# Redesigning a minibinder against a CENP-V/GFA domain protein

Our target is a CENP-V/GFA domain-containing protein from Alphaproteobacteria.

Target sequence: MPKYEGGCLCGKVRFELNDDPEVAYGCHCRFCQKATGTAFRSGMRYRKENVSINDAELKIYIYTSPEHGRSLNVHFCPSCGTTVTVTTDRFPEAQVMMLGTLDDPSSIKVEMHMFADEGMKWVSFGEGDTVYGKHRLNSDGTPATPLTV

Starting binder: GGIKMTREEFREYMEEQKEILKDQPKYAEDAQDINNFMAYGPKIEDDEEFNEYVSAVDDYFMF

Backbone model:
Amino acid sequence: MPKYEGGCLCGKVRFELNDDPEVAYGCHCRFCQKATGTAFRSGMRYRKENVSINDAELKIYIYTSPEHGRSLNVHFCPSCGTTVTVTTDRFPEAQVMMLGTLDDPSSIKVEMHMFADEGMKWVSFGEGDTVYGKHRLNSDGTPATPLTV
Amino acid sequence: GGIKMTREEFREYMEEQKEILKDQPKYAEDAQDINNFMAYGPKIEDDEEFNEYVSAVDDYFMF
Repeated sequence: MPKYEGGCLCGKVRFELNDDPEVAYGCHCRFCQKATGTAFRSGMRYRKENVSINDAELKIYIYTSPEHGRSLNVHFCPSCGTTVTVTTDRFPEAQVMMLGTLDDPSSIKVEMHMFADEGMKWVSFGEGDTVYGKHRLNSDGTPATPLTV
Repeated sequence: GGIKMTREEFREYMEEQKEILKDQPKYAEDAQDINNFMAYGPKIEDDEEFNEYVSAVDDYFMF
């Protein structure tokens, strides 16, 4: 039996997840705000081998960053508009599943956030959350210092 | 959970990612970041800390 199940609002897209996510996080970058229409994206990174999904029901919007030309593939249900997963050509073996599409998200807690520098100022974080201004790493591969929240 | 990679497997993984990106001008910065990570990234002796570092690398390139 799968560990988690979920789908889009109308039920045409369904998925099963075989394991816990590698990481569950909030991303506050401007792309994530616009792509979701919310203050931040709550995502779960999964290796594709742990995701079973009827992706023939999904449509893909390809966003290309004007800053670096990188592309993100937004997979959504064309019948109801729900974004279900995001993939990137840079990292084809993994995908981000949208936390809010789980049937029962109650056992998954977001305790890490990225790109808080771009975040909406009214958003507060939980005690013990790890919050990064940008990436978890600097561009030279060294660990970033979390913000004091 | 899940099984994490060894340091050698990580190096191979990074080289494979760079191979995917080579010859594509729109990913030139990503390939350079991979080179920088391999050249200047921290040397981590603790396995648990290394697993967290690999997770952070995955996130860096996922976004």

Every structure and effect we discuss comes from a computed model of the interface, not from measurement.

## 1. Y13F and E52D

We begin with Y13F in helix 1 and E52D in helix 3, and computed binding barely moves. Without its hydroxyl, the ring at position 13 still rests on target Phe91, and the shorter acid at 52 still forms a salt bridge with target Arg136. The starting design remains our best so far, the incumbent.

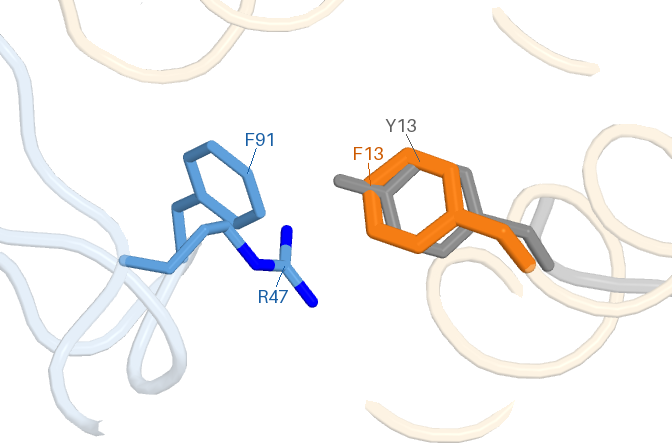
Y13F beside target Arg47 and Phe91, with the old side chain gray, the new one orange and target residues blue. Only one of the repeated predictions is pictured each time, with dashes for its possible hydrogen bonds; the text counts only contacts that most of the models share.

## 2. I20L, K26I and F61Y

Next come I20L, K26I and F61Y, which together leave predicted affinity about the same. Binder position 20 loses its contact with target Pro92, while loop residue Ile26 gains a backbone hydrogen bond to target Arg70. In helix 3, Tyr61 lies against target Arg90 and Phe91, where phenylalanine made a backbone hydrogen bond to that arginine. Gains and losses may cancel, and we keep none of these replacements.

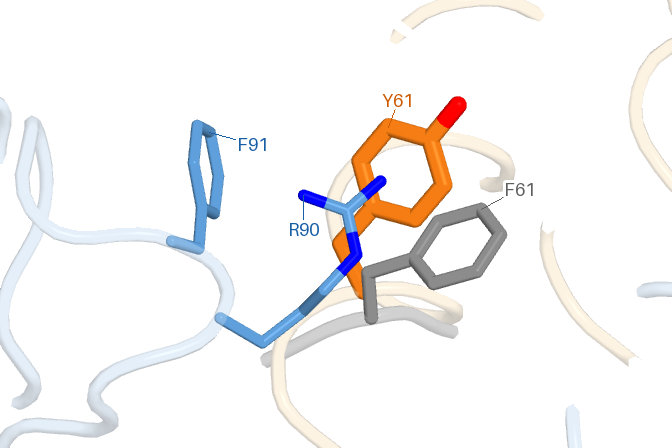
F61Y with target Arg90 and Phe91.

## 3. F37S and F61H

With F37S and F61H, computed binding goes down sharply. This variant has no reliable predicted placement, so we reason from the incumbent, where Phe37 in helix 2 covers the target loop at Leu137 and Ser139 through Gly141. Serine is probably too small for that job, although the histidine may share the blame.

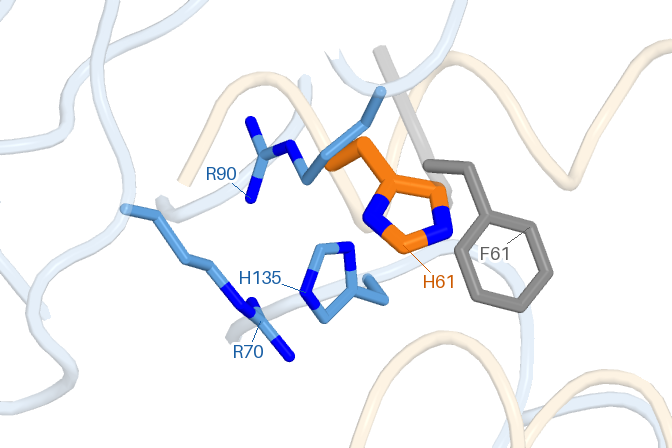
F61H, overlaid on the incumbent's pose, with target Arg70, Arg90 and His135.

## 4. D30V

What about D30V alone, in helix 2? Computed binding holds steady. Binder Asp30 forms salt bridges with target Arg70 and Arg90, and valine gives up both while still leaning on Arg90. The charge therefore looks dispensable in this design.

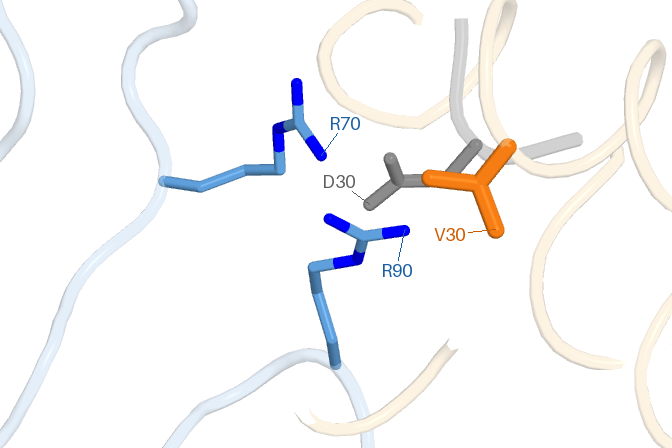
D30V with target Arg70 and Arg90.

## 5. L21K and Y27S

The pair L21K and Y27S is expected to reduce affinity greatly. In the incumbent, Leu21 in helix 1 and Tyr27 in the following loop both nestle against target Arg90. The variant cannot be placed with confidence, but a positive charge near that arginine and the loss of an aromatic face are both plausible causes.

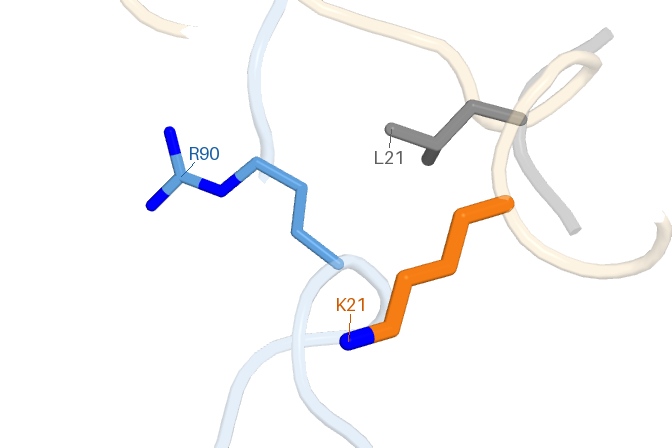
L21K, superimposed on the incumbent's pose, beside target Arg90.

## 6. F37S and M62R

Now F37S is paired with M62R, and computed binding goes far down. Binder Met62, at the end of helix 3, sits among target Thr87, Thr88, Phe91, Ala94, Gln95 and Val96. That uncharged pocket probably suits arginine poorly. However, the modelled complex is uncertain, and F37S could account for the loss too.

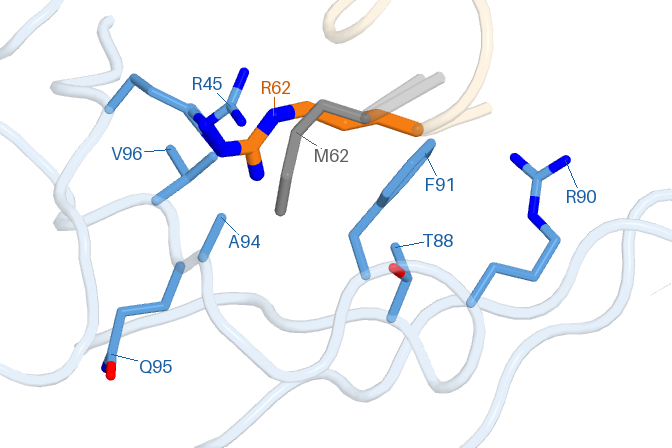
M62R among target Thr88, Phe91, Ala94, Gln95 and Val96.

## 7. Y53L and D59E

Two replacements in helix 3, Y53L and D59E, are expected to reduce affinity. Leu53 still reaches target Leu137 but loses the tyrosine's contact with target Gly141, including a hydrogen bond to its backbone. Binder Glu59 keeps the salt bridge to target Arg45 and drops the one to Arg136. Both replacements give up contacts with the same target loop, which may explain the decline.

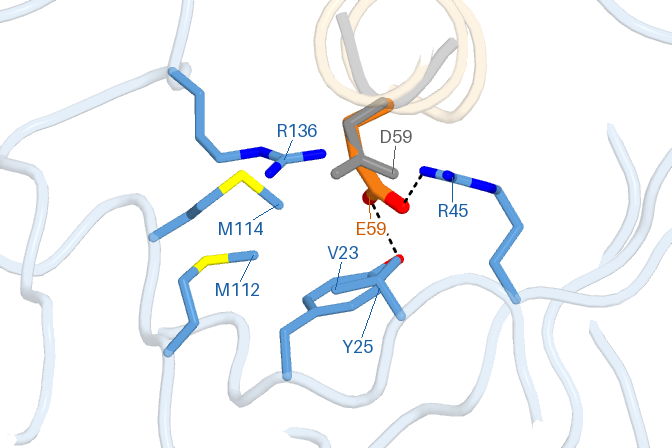
D59E with target Val23, Arg45, Met114 and Arg136.

## 8. D30S and F63P

Combining D30S with F63P makes little difference to computed binding. Binder Ser30 only grazes target Arg70 and Arg90. At the binder's tail, phenylalanine's contacts with target Tyr25 and Met114 give way to proline's with target Leu72 and Thr88, and a backbone hydrogen bond moves from target Arg90 to Arg41. The tail seems able to settle in more than one place.

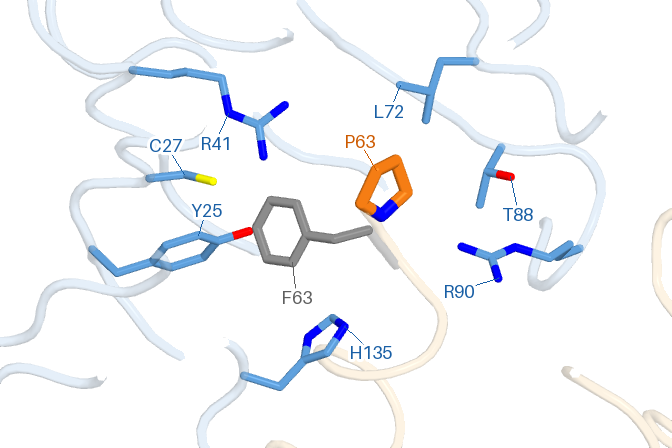
F63P with target Tyr25, Arg41, Leu72, Thr88 and Arg90.

## 9. Y27K, F61D and M62K

When Y27K, F61D and M62K go in together, computed binding goes down steeply, and no trustworthy complex emerges. Each replacement puts a charge where the binder had an aromatic or nonpolar side chain near target Arg90 or Phe91. As in variant 6, burying a charge at binder position 62 may be costly, but neither variant isolates that effect.

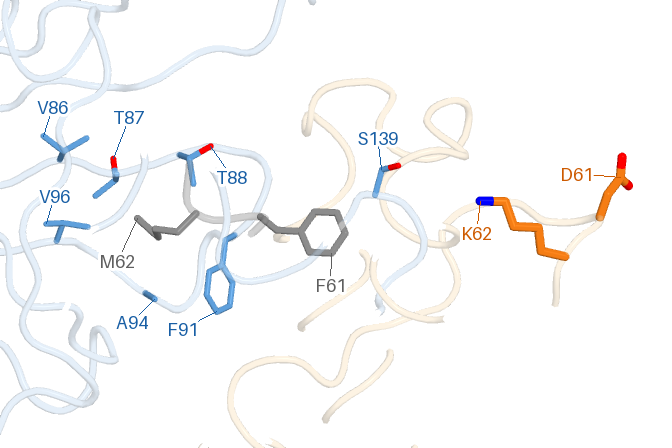
M62K and F61D, overlaid on the incumbent's pose, with target Thr88, Phe91, Ala94, Val96 and Ser139.

## 10. D30E

Lengthening an acid with D30E leaves expected affinity essentially unchanged. Binder Glu30 touches target Arg70 but makes neither of the aspartate's salt bridges, and binder Tyr27 shifts from target Arg90 toward His68 and Gly69. This edge of the interface appears adaptable. The starting design is still the incumbent.

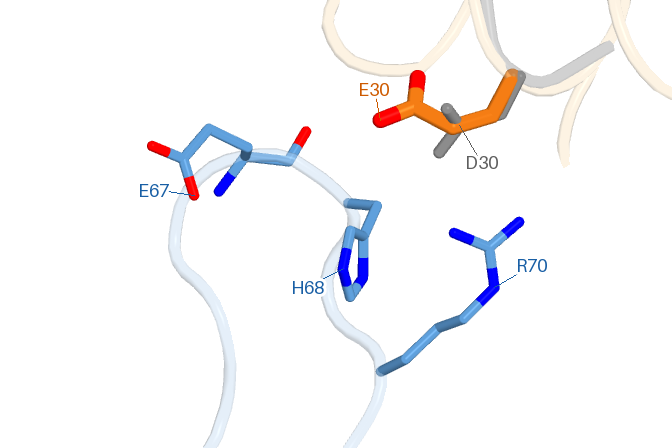
D30E with target Glu67, His68 and Arg70, the earlier binder superimposed on the new pose.

## 11. L21H

With the single replacement L21H in helix 1, computed binding goes up. The local contacts do not explain it, since histidine only brushes target Arg90, where leucine sat against it. Farther away, helix 2 adjusts: binder Asn36 gains a hydrogen bond to the backbone of target Ser139, and binder Tyr40 meets target Gly141. Those contacts also appear in variants 2 and 7 without a net benefit, so we should be cautious about crediting them. This variant becomes the incumbent.

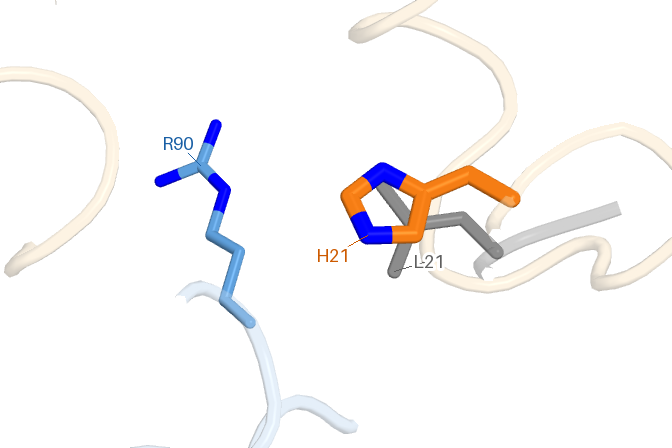
L21H beside target Arg90.

## 12. Y13F and D58A

On that background, Y13F and D58A leave computed binding level. Binder Phe13 keeps target Phe91 and adds Glu93. In helix 3, Ala58 still touches target Arg45 and Phe91, but sheds both a salt bridge to that arginine and a close approach to the like charge of target Glu22. Perhaps those changes offset each other. Neither replacement is kept.

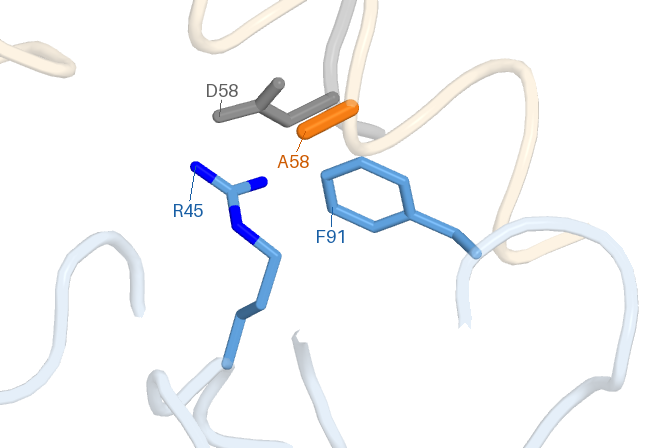
D58A with target Arg45 and Phe91.

## 13. D30T

The replacement D30T is expected to reduce affinity. Threonine touches target Arg90 without the salt bridge, and helix 2 loses the links from binder Asn36 to target Ser139 and from binder Tyr40 to target Gly141 and Thr142. Valine and serine were tolerated here before His21 arrived, so the importance of Asp30 may depend on the surrounding design.

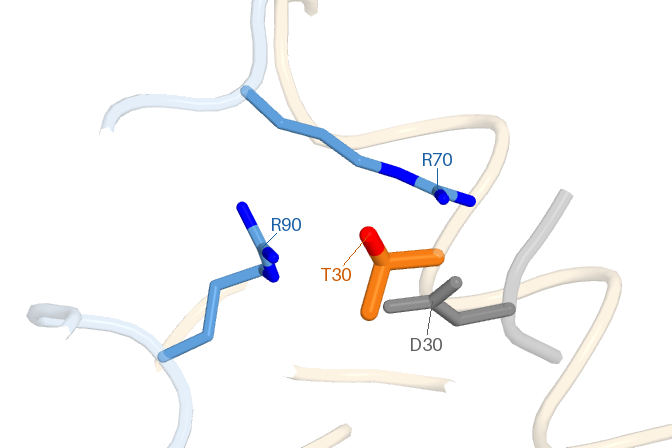
D30T with target Arg70 and Arg90.

## 14. D33I and D58F

Here two acids become hydrophobic, D33I and D58F, and computed binding goes up. In helix 2, Ile33 settles against target Ser139, which aspartate scarcely reached. Binder Phe58 lies on target Arg45 and Phe91, giving up a salt bridge but removing an acid from near target Glu22. A ring offers those neighbors more surface than alanine does, which may help, though we cannot separate the two replacements. Both enter the incumbent.

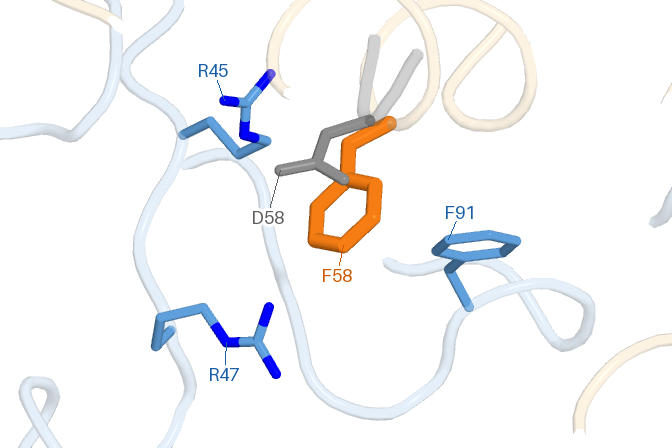
D58F with target Arg45, Arg47 and Phe91.

## 15. E16Y, Q17L and D59S

Taken together, E16Y, Q17L and D59S are expected to enhance affinity. In helix 1, Glu16 had no stable partner, whereas Tyr16 rests on target Glu93 and hydrogen bonds to it. Binder Leu17 makes less contact with target Phe91 than glutamine did, and binder Ser59 trades salt bridges for hydrogen bonds with target Arg45 and Arg136. The tyrosine is a tempting explanation, but it is not tested alone. We carry all three forward.

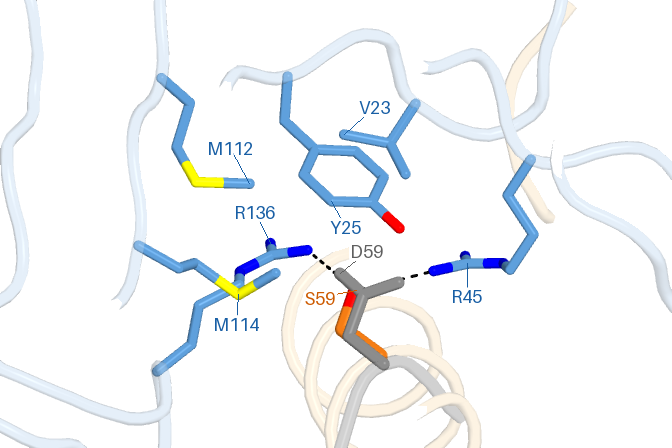
D59S with target Arg45, Met114 and Arg136.

## 16. F61Y

When we try F61Y by itself, computed binding goes down. Either ring lies against target Arg90 and Phe91, so the local contacts offer no clear reason, although elsewhere binder Ile33 loses target Ser139. The same replacement was part of the neutral variant 2, which suggests that the hydroxyl's cost depends on context. Phe61 stays in the binder.

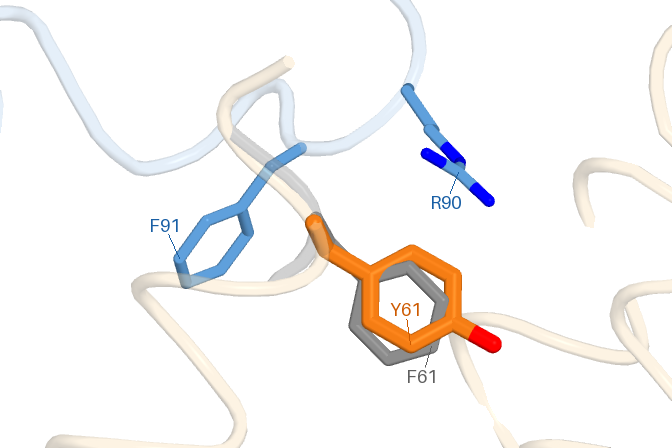
F61Y beside target Arg90 and Phe91.

## 17. Y16F, K26M and F37W

A variant with Y16F, K26M and F37W is expected to reduce affinity. Binder Phe16 loses the hydrogen bond and most of the contact with target Glu93. Binder Met26 stays on target Gly69 but now meets Arg70 through a backbone hydrogen bond, while the binder's bulkier Trp37 keeps target Leu137 and loses Gly141. Any of these could contribute, and the incumbent stands.

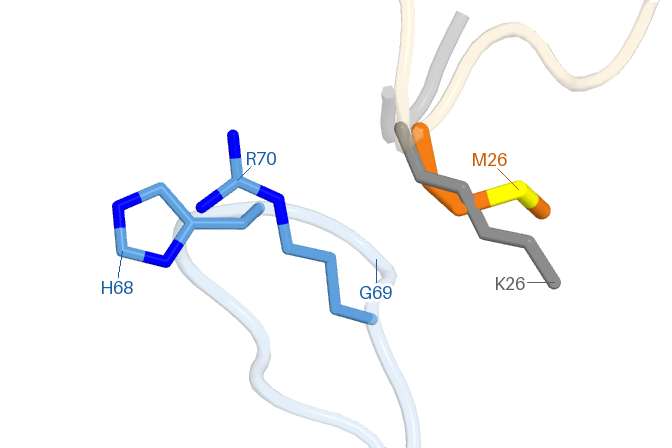
K26M with target His68, Gly69 and Arg70.

## 18. S59D

Restoring the original aspartate with S59D has no clear effect on computed binding. The salt bridges to target Arg45 and Arg136 return, yet serine's hydrogen bonds apparently serve as well. This suggests that the gain in variant 15 comes from E16Y, Q17L or both. We keep the serine.

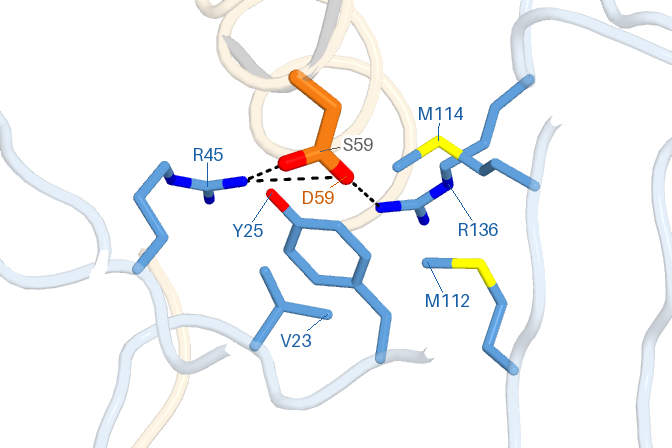
S59D with target Arg45, Met114 and Arg136.

## What the predictions favor

The best design overall is variant 15, which carries E16Y, Q17L, L21H, D33I, D58F and D59S. Its computed binding is far above that of the start, and its interface is predicted with confidence.

Final binder: GGIKMTREEFREYMEYLKEIHKDQPKYAEDAQIINNFMAYGPKIEDDEEFNEYVSAVFSYFMF

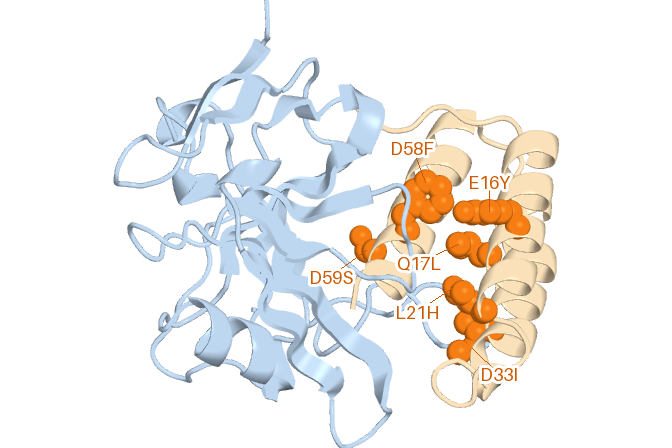
The final complex, with the target pale blue, the binder pale orange and side chains that differ from the start as orange spheres.

So what does this target want? Around its Arg90, Phe91 and neighboring Arg45, the predictions favor aromatic and uncharged binder side chains: His21, Tyr27, Phe58 and Phe61, with Met62 in the adjacent pocket. Target Glu93 takes hydrogen bonds from binder Tyr13 and Tyr16, although phenylalanine at 13 is tolerated in earlier designs.

Along the target loop from Leu137 to Pro143, the favored binder offers a broad, largely hydrophobic surface from Ile33, Phe37, Tyr40, Tyr53, Ala56 and Val57, with Asn36 and Tyr53 hydrogen bonding to the loop's backbone. Despite the target's many arginines, acids are often optional: serine does as well as aspartate at binder position 59, though Asp30 is worth keeping alongside His21.

The predictions argue against threonine at binder position 30 and tyrosine at 61 in the later designs. With less certainty about individual causes, because those replacements come in groups, they also favor keeping positions 21, 61 and 62 uncharged and avoiding the loss of the rings at 27, 37 and 53.